A protein surface that mixes carboxylates with exposed hydrophobic side chains poses a double problem: a binder must cover the greasy patches while leaving each charge either solvated or paired. The site considered here, on the [ribosomal protein bS18]-alanine N-acetyltransferase from Bacillota, presented such a mixture to a 79-residue minibinder. All structures were modeled, so every effect on binding should be read as a prediction rather than a measurement.

Target sequence: MNVQILPMAAADVPQVAELEKACFSDPWPESVLSNELENELSLWLVAKSGDTVLGYIGSQSVLDEADMMNIAVRKDARRQGIAKKLILALCARLHEAGVRSLTLEVRDSNEAAIQLYEGFGFLQVGKRPNYYFHPKEDARILRKDGLA

Starting binder sequence: MDMKEAREKMETLRKFRLGFSVKISPNEEEGGFILEVTVLLEDEDGEEYTETFEVKLKDEEELKSLLRYLRRDFRPKPR

Computed backbone of the complex, before any changes:
């Protein structure tokens, strides 16, 4: 499978919106995803095979700090290193833009995602009680210092 | 508007917000920055609309403060 990591384009947004619906109980609407294309704070990448979106990652940055907004990989494309490729590409592009740290929230119960992030050098820096809904759940806050 | 007015306006929009975008430019005439904020909104009937407004910011400290508020507090929560 030949997977490319590319900036999200307007043509990708419908597939990203469908993947958002498939992966999250409270998905972002397509209009919000389209709006991110106009946001100077935002950087969104897609993992594509041909014209097919297999996954995506999004971030917003202010000066030298960034937050990861979303990451998702299509169920039938999981465990092929796509999430790893997305995270590495995001960190590289943020680093080139002068960003020095990346922070994310993750469901406290999502041990697989937490282990993945810890493998990239993210460390727990806090917790937000009842941050998530459907179901209600705490968020663990992780931060990676240094994006090189 | 100034940063205080902008925060007050955004708090009135919080209940309806779907997302936001910004454009940042220097304020050539007065110094500091001009932040053009566009907020994507959904009314109680589910109809989407936008509001766009400009915020004059005196310096980098006000810019950081407002952008951090937008990033950390005002943006929609993840799923």
């Amino acid at each position: 499978m030949n997977v490319q990591i590319l900036p999200m384009a307007a043509a990708d947004v419908p597939q990203v919106a469908e993947l958002e619906k498939a992966c999250f109980s409270d998905p972002w609407p397509e209009s919000v995803l389209s709006n991110e294309l106009e946001n100077e704070l935002s950087l969104w990448l897609v993992a594509k095979s041909g014209d097919t979106v297999l996954g995506y990652i999004g971030s917003q940055s202010v000066l030298d700090e960034a937050d990861m907004m979303n990451i998702a990989v299509r169920k039938d494309a999981r465990r092929q290193g796509i999430a790893k490729k997305l995270i590495l590409a995001l960190c590289a592009r943020l680093h080139e833009a002068g960003v020095r740290s990346l922070t994310l929230e993750v469901r406290d119960s999502n041990e697989a995602a937490i282990q993945l992030y810890e493998g990239f050098g993210f460390l727990q820096v806090g917790k937000r009680p009842n941050y998530y809904f459907h179901p209600k759940e705490d968020a663990r806050i992780l931060r990676k210092d240094g994006l090189a | 508007m100034d940063m205080k007015e902008a925060r007050e306006k955004m708090e009135t929009l919080r209940k309806f917000r779907l997302g936001f975008s910004v454009k940042i430019s220097p304020n050539e005439e007065e110094g500091g920055f001009i932040l053009e904020v566009t907020v994507l909104l959904e009314d109680e009937d589910g109809e989407e609309y936008t509001e766009t407004f400009e915020v004059k910011l005196k310096d980098e400290e006000e810019l950081k403060s407002l952008l951090r508020y937008l990033r950390r507090d005002f943006r929609p929560k993840p799923r």

The first candidate, R79E, was predicted to bind worse than the starting design. The binder's terminal Arg79 had rested against target Phe24, Asp26 and Trp28. Glutamate touched only Asp26, placing like charges together, so repulsion and lost aromatic contact probably both contributed.

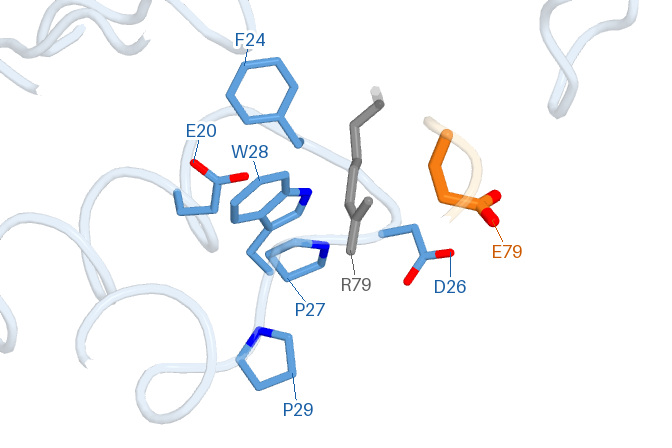
R79E near target Phe24, Asp26 and Trp28, with the old side chain in gray, the new one in orange and target residues in blue. Only one of the repeated predictions is pictured each time, with dashes for its possible hydrogen bonds; the text goes by what most predictions agree on, which may be fewer bonds.

With R79H, predicted binding was essentially unchanged. Histidine gave up target Trp28 but kept Phe24 and Asp26, reached Asn70, and hydrogen-bonded to Glu20 and the Asp26 backbone. These gains may have balanced the loss, and the starting design remained the current lead.

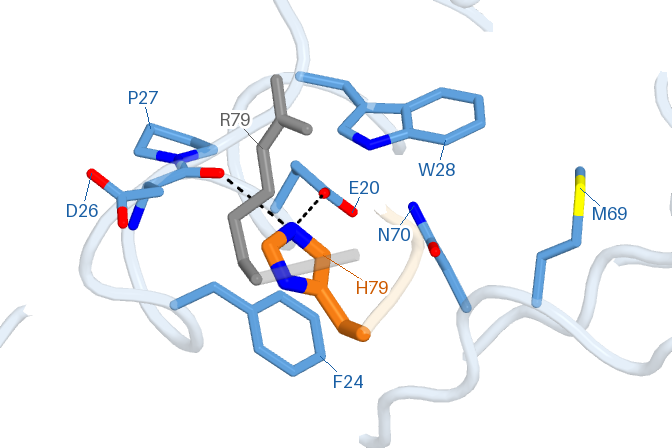
R79H among target Glu20, Phe24, Asp26, Trp28 and Asn70.

The V22K candidate was expected to be a far weaker binder. In the binder's first strand, Val22 had lain against target Leu41 while its backbone hydrogen-bonded to Asn39 and the Glu40 backbone. With lysine, no reliable binding arrangement emerged, suggesting that a long, charged chain fitted this close junction poorly.

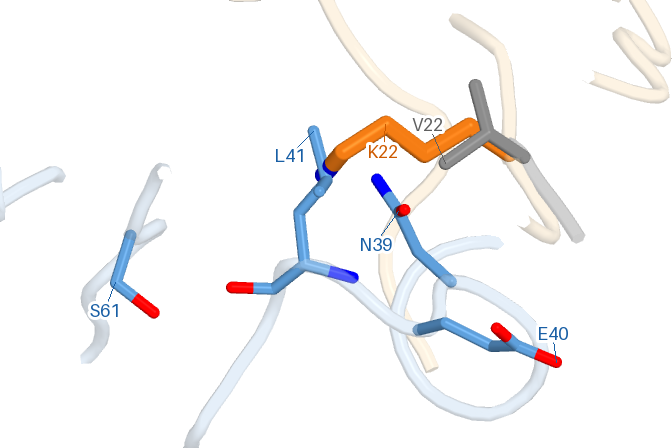
V22K, laid onto the earlier design's pose, beside target Asn39, Glu40 and Leu41.

K64Y, in the binder's second helix, gave a candidate predicted to bind better. Both residues touched target Leu63, but an aromatic ring plausibly covered that hydrophobic side chain more effectively. Elsewhere, binder Ser21 gained a hydrogen bond to target Asn35 and binder Arg71 reached Gln60 and Ser61, although binder Arg68 lost its salt bridge to Glu65. This became the current lead.

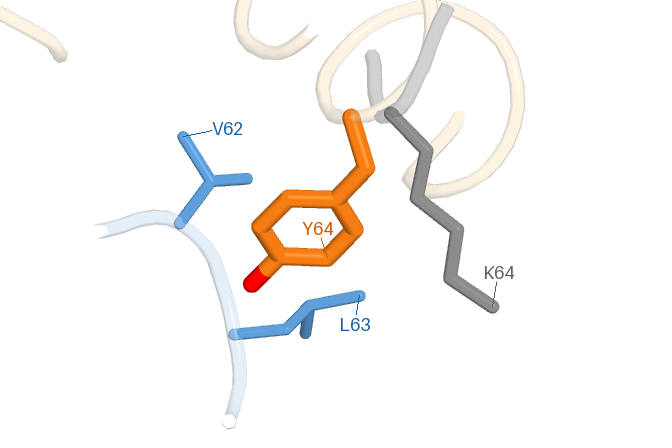
K64Y beside target Val62 and Leu63.

One helical turn along, L67M produced what was expected to be a weaker binder. Methionine met the same target residues as leucine, Leu41 and Val62, but surrounding contacts shifted. Despite some gains, binder Phe20 left Leu41 and binder Ser21 lost its bond to Asn35. Branched leucine may have seated the helix more suitably.

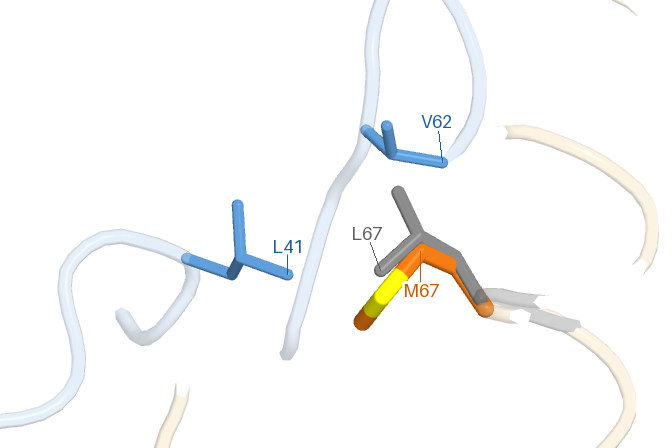
L67M near target Leu41 and Val62, with the old binder laid onto the new pose.

The F16L candidate was predicted to bind about as well as the current lead. Neither residue at this position in the binder's first helix made persistent contact with the target, and the mutation was not carried into the next candidate.

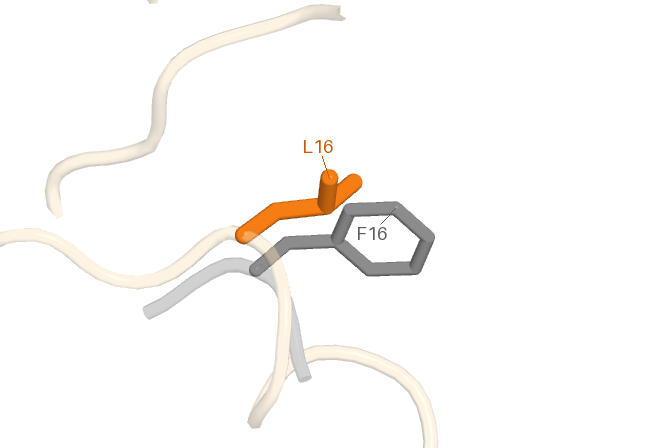
F16L, with no target residue close enough to be drawn.

With V22A, the design was predicted to bind far worse. Alanine kept the backbone hydrogen bond to target Asn39 but lost both the Leu41 contact and the backbone pairing with Glu40. Valine's branched side chain apparently helped hold the strand where its backbone could bond.

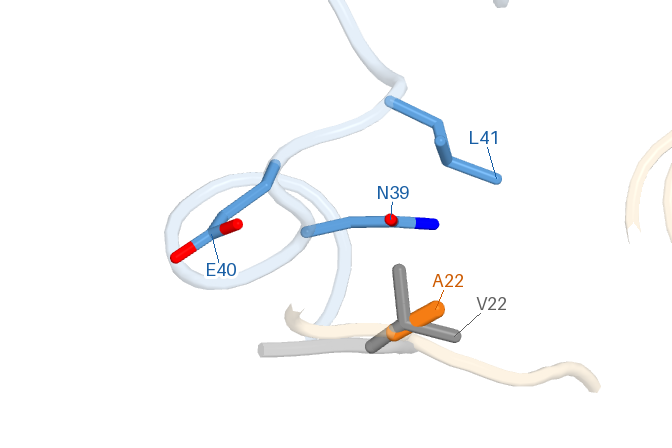
V22A beside target Asn39, Glu40 and Leu41.

The neighboring mutation K23Y was expected to yield a weaker binder. Tyrosine lay against target Glu40 just as lysine had, so the contacts alone did not explain the result. Removing a positive charge near target Glu38 and Glu40 was a plausible cause.

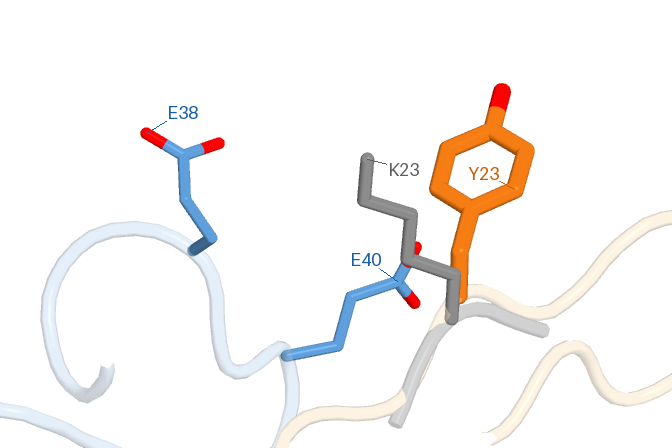
K23Y near target Glu38 and Glu40.

The R71K candidate was predicted to bind far better. In the binder's second helix, Arg71 had formed salt bridges with target Glu65 and Asp67. Lysine kept the contacts with Gln60, Ser61 and Val62 but paired only with Asp67, against which it now also nestled. Its compact ammonium group may have fitted better than the broad guanidinium. Binder Arg79 also gained a salt bridge to target Asp26, and R71K joined K64Y in the current lead.

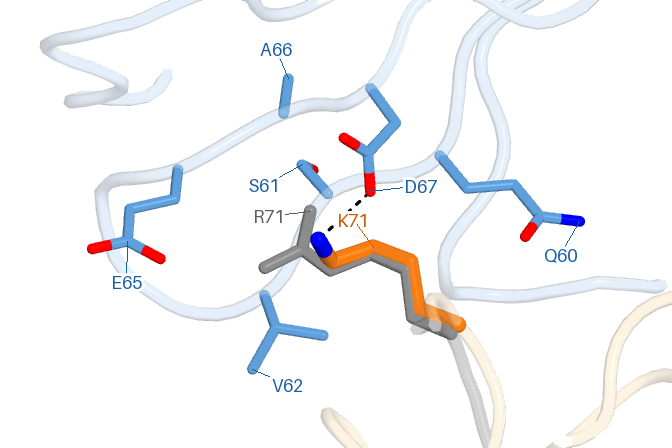
R71K among target Gln60, Ser61, Val62, Glu65 and Asp67.

K23L left the design predicted to bind worse. Leucine still touched target Glu40, while the distant bridge from binder Arg79 to target Asp26 disappeared. Since an aromatic and an aliphatic replacement had both fallen short, lysine's charge probably mattered beside this acidic stretch.

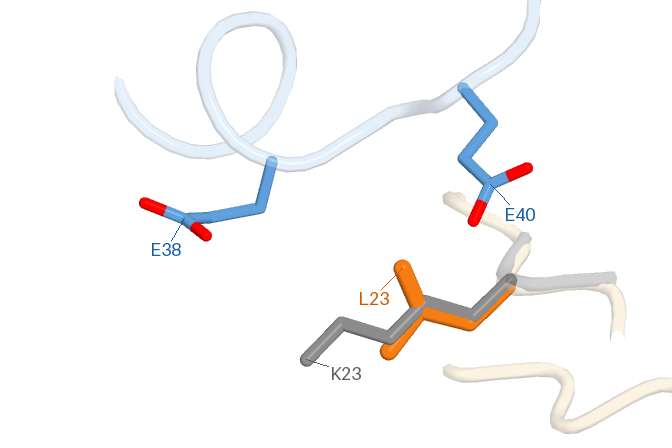
K23L beside target Glu38 and Glu40.

The V22F candidate was expected to be a much weaker binder. Valine's contacts with target Asn39, Glu40 and Leu41 gave way to a complex that could not be modeled with confidence. Taken with lysine and alanine, phenylalanine suggested a narrow tolerance for size and shape at this position.

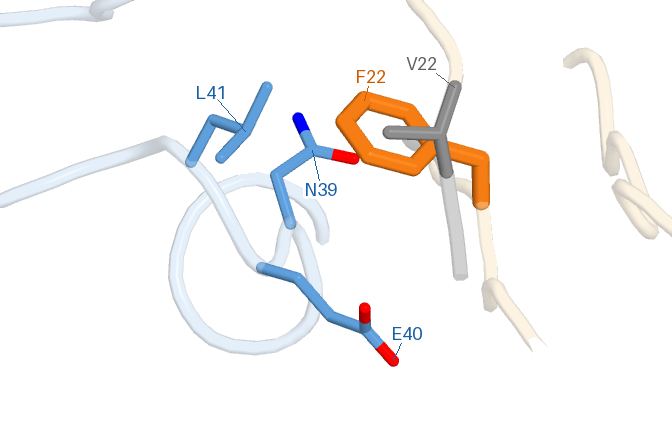
V22F near target Asn39, Glu40 and Leu41.

Further along that strand, I24R gave a design predicted to bind far worse. Arginine retained the backbone hydrogen bond to target Glu40 and added a salt bridge to it. However, binder Ser21 lost its bond to target Asn35, and binder Leu40 parted from Ser31 and Asn35. The new ion pair seemingly could not repay a disturbed fit across the sheet.

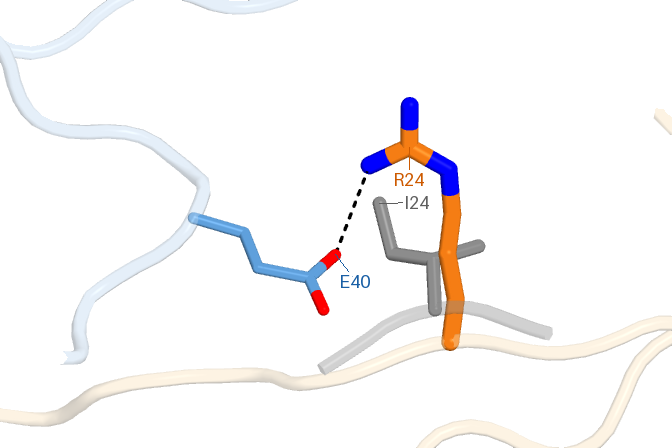
I24R beside target Glu40.

L40S, in the binder's second strand, was expected to make a weaker binder. Leucine had covered Ser31, Val32 and Asn35 on a target helix. Serine offered only a hydrogen bond to Asn35, while binder Ser21 lost its own bond to that residue. Exchanging hydrogen bonds probably did little to offset the lost nonpolar cover.

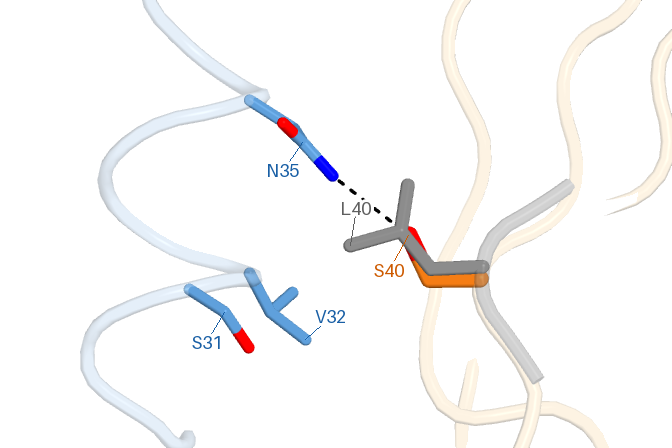
L40S near target Ser31, Val32 and Asn35.

The L18F mutation made no appreciable difference to predicted binding. Binder Leu18 had only grazed target Val32, whereas phenylalanine lay against both Pro29 and Val32. Other contacts appeared too, but binder Leu40 lost target Ser31, perhaps offsetting the gains. The current lead kept leucine.

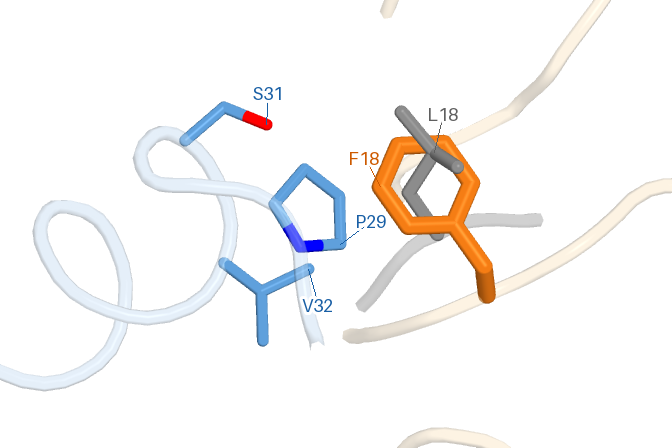
L18F beside target Pro29, Ser31 and Val32.

F16L was then tried on the lead carrying K64Y and R71K, and this candidate was expected to be a stronger binder. Position 16 again had no lasting target contact. In the binder's tail, Pro76 and the Lys77 backbone engaged target Trp28, and Arg79 traded its packing and salt bridge with target Asp26 for contact with Glu20. An indirect effect on the tail was possible, though the contacts did not explain why the two backgrounds responded differently. The mutation entered the current lead.

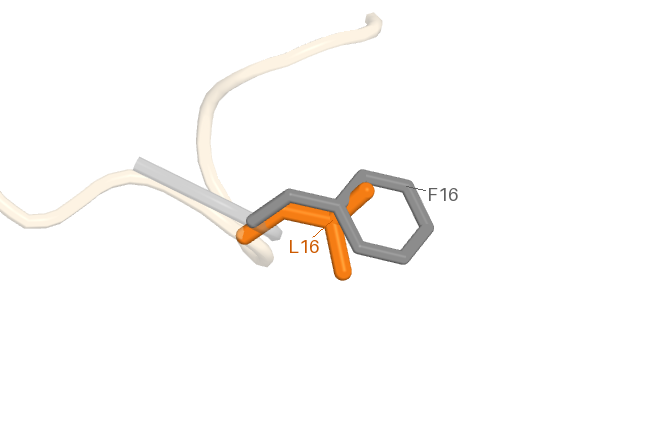
F16L in close-up, with no target residue near enough to appear.

The R75M candidate was predicted to bind far worse. Binder Arg75 had touched target Met69 and formed a salt bridge with Glu105, despite the nearby positive charge of target Arg128. Methionine settled against Trp28 instead. Binder Lys77 took over the Met69 and Glu105 contacts, but binder Lys23 lost a salt bridge to target Glu38, and binder Ser21 and Leu40 lost contacts with Asn35. Arg75 may therefore have helped position more than the tail.

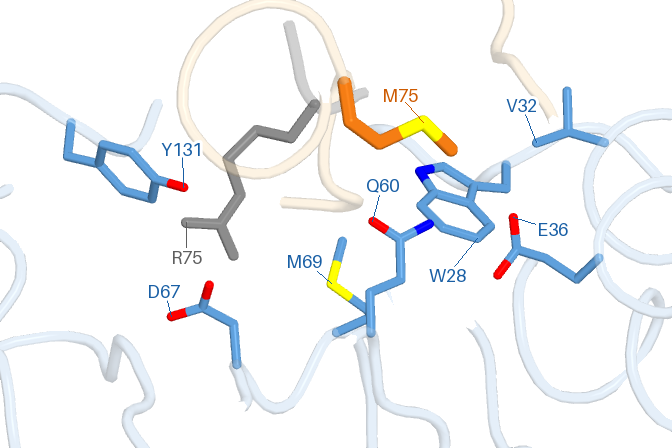
R75M among target Trp28, Asp67, Met69 and Tyr131.

With K71M, the design was expected to be a weaker binder. Methionine preserved the contacts with target Gln60, Ser61 and Val62 but could not form a salt bridge with Asp67. Binder Arg72 took up that partner, while binder Arg75 lost its bridge to target Glu105. Together with R71K, this suggested that position 71 benefited from both a positive charge and a slender shape.

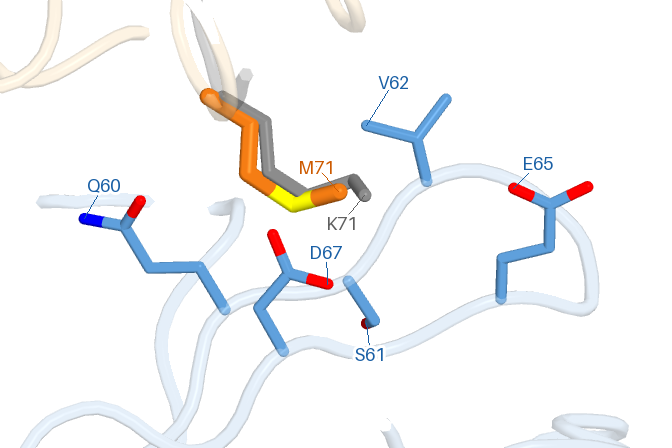
K71M near target Gln60, Ser61, Val62 and Asp67.

The best design overall carried F16L, K64Y and R71K. It was predicted to bind far better than the starting design, and its interface was modeled with confidence.

Final binder sequence: MDMKEAREKMETLRKLRLGFSVKISPNEEEGGFILEVTVLLEDEDGEEYTETFEVKLKDEEELYSLLRYLKRDFRPKPR

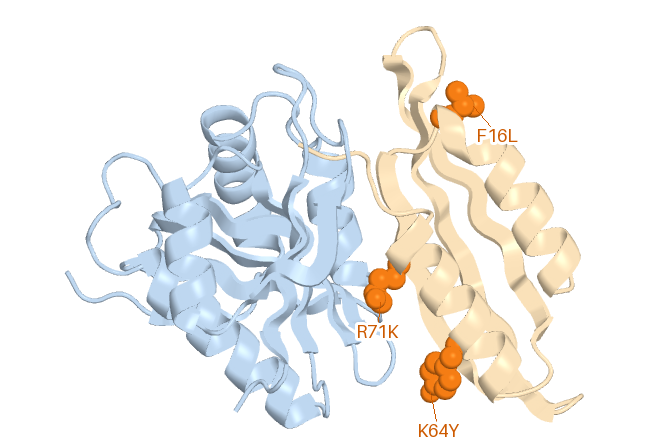
The whole final complex, with the target in pale blue, the binder in pale orange and side chains that differ from the start as orange spheres.

The predictions favored a binder whose first strand, from Phe20 to Ile24, offered backbone hydrogen bonds to target Asn35, Asn39 and Glu40, with a small, branched Val22 against Leu41. They also favored nonpolar cover on either side: binder Leu40 on the target helix around Val32, and an aromatic Tyr64 with a branched Leu67 over the target patch of Leu41, Val62 and Leu63. Away from the interface, binder Leu16 was preferred only once Lys71 was present.

Positive charge was favored at particular places, with binder Lys23 beside target Glu38 and Glu40, Lys71 at target Asp67, and Arg75 at target Glu105. Binder position 79 accepted arginine or histidine. The models argued against an acid there, against neutral replacements at 23, 71 or 75, against a small polar residue at 40, and against shrinking or enlarging Val22. Nor did they reward every added contact: phenylalanine at 18 brought no clear gain, and arginine at 24 was strongly disfavored despite its salt bridge.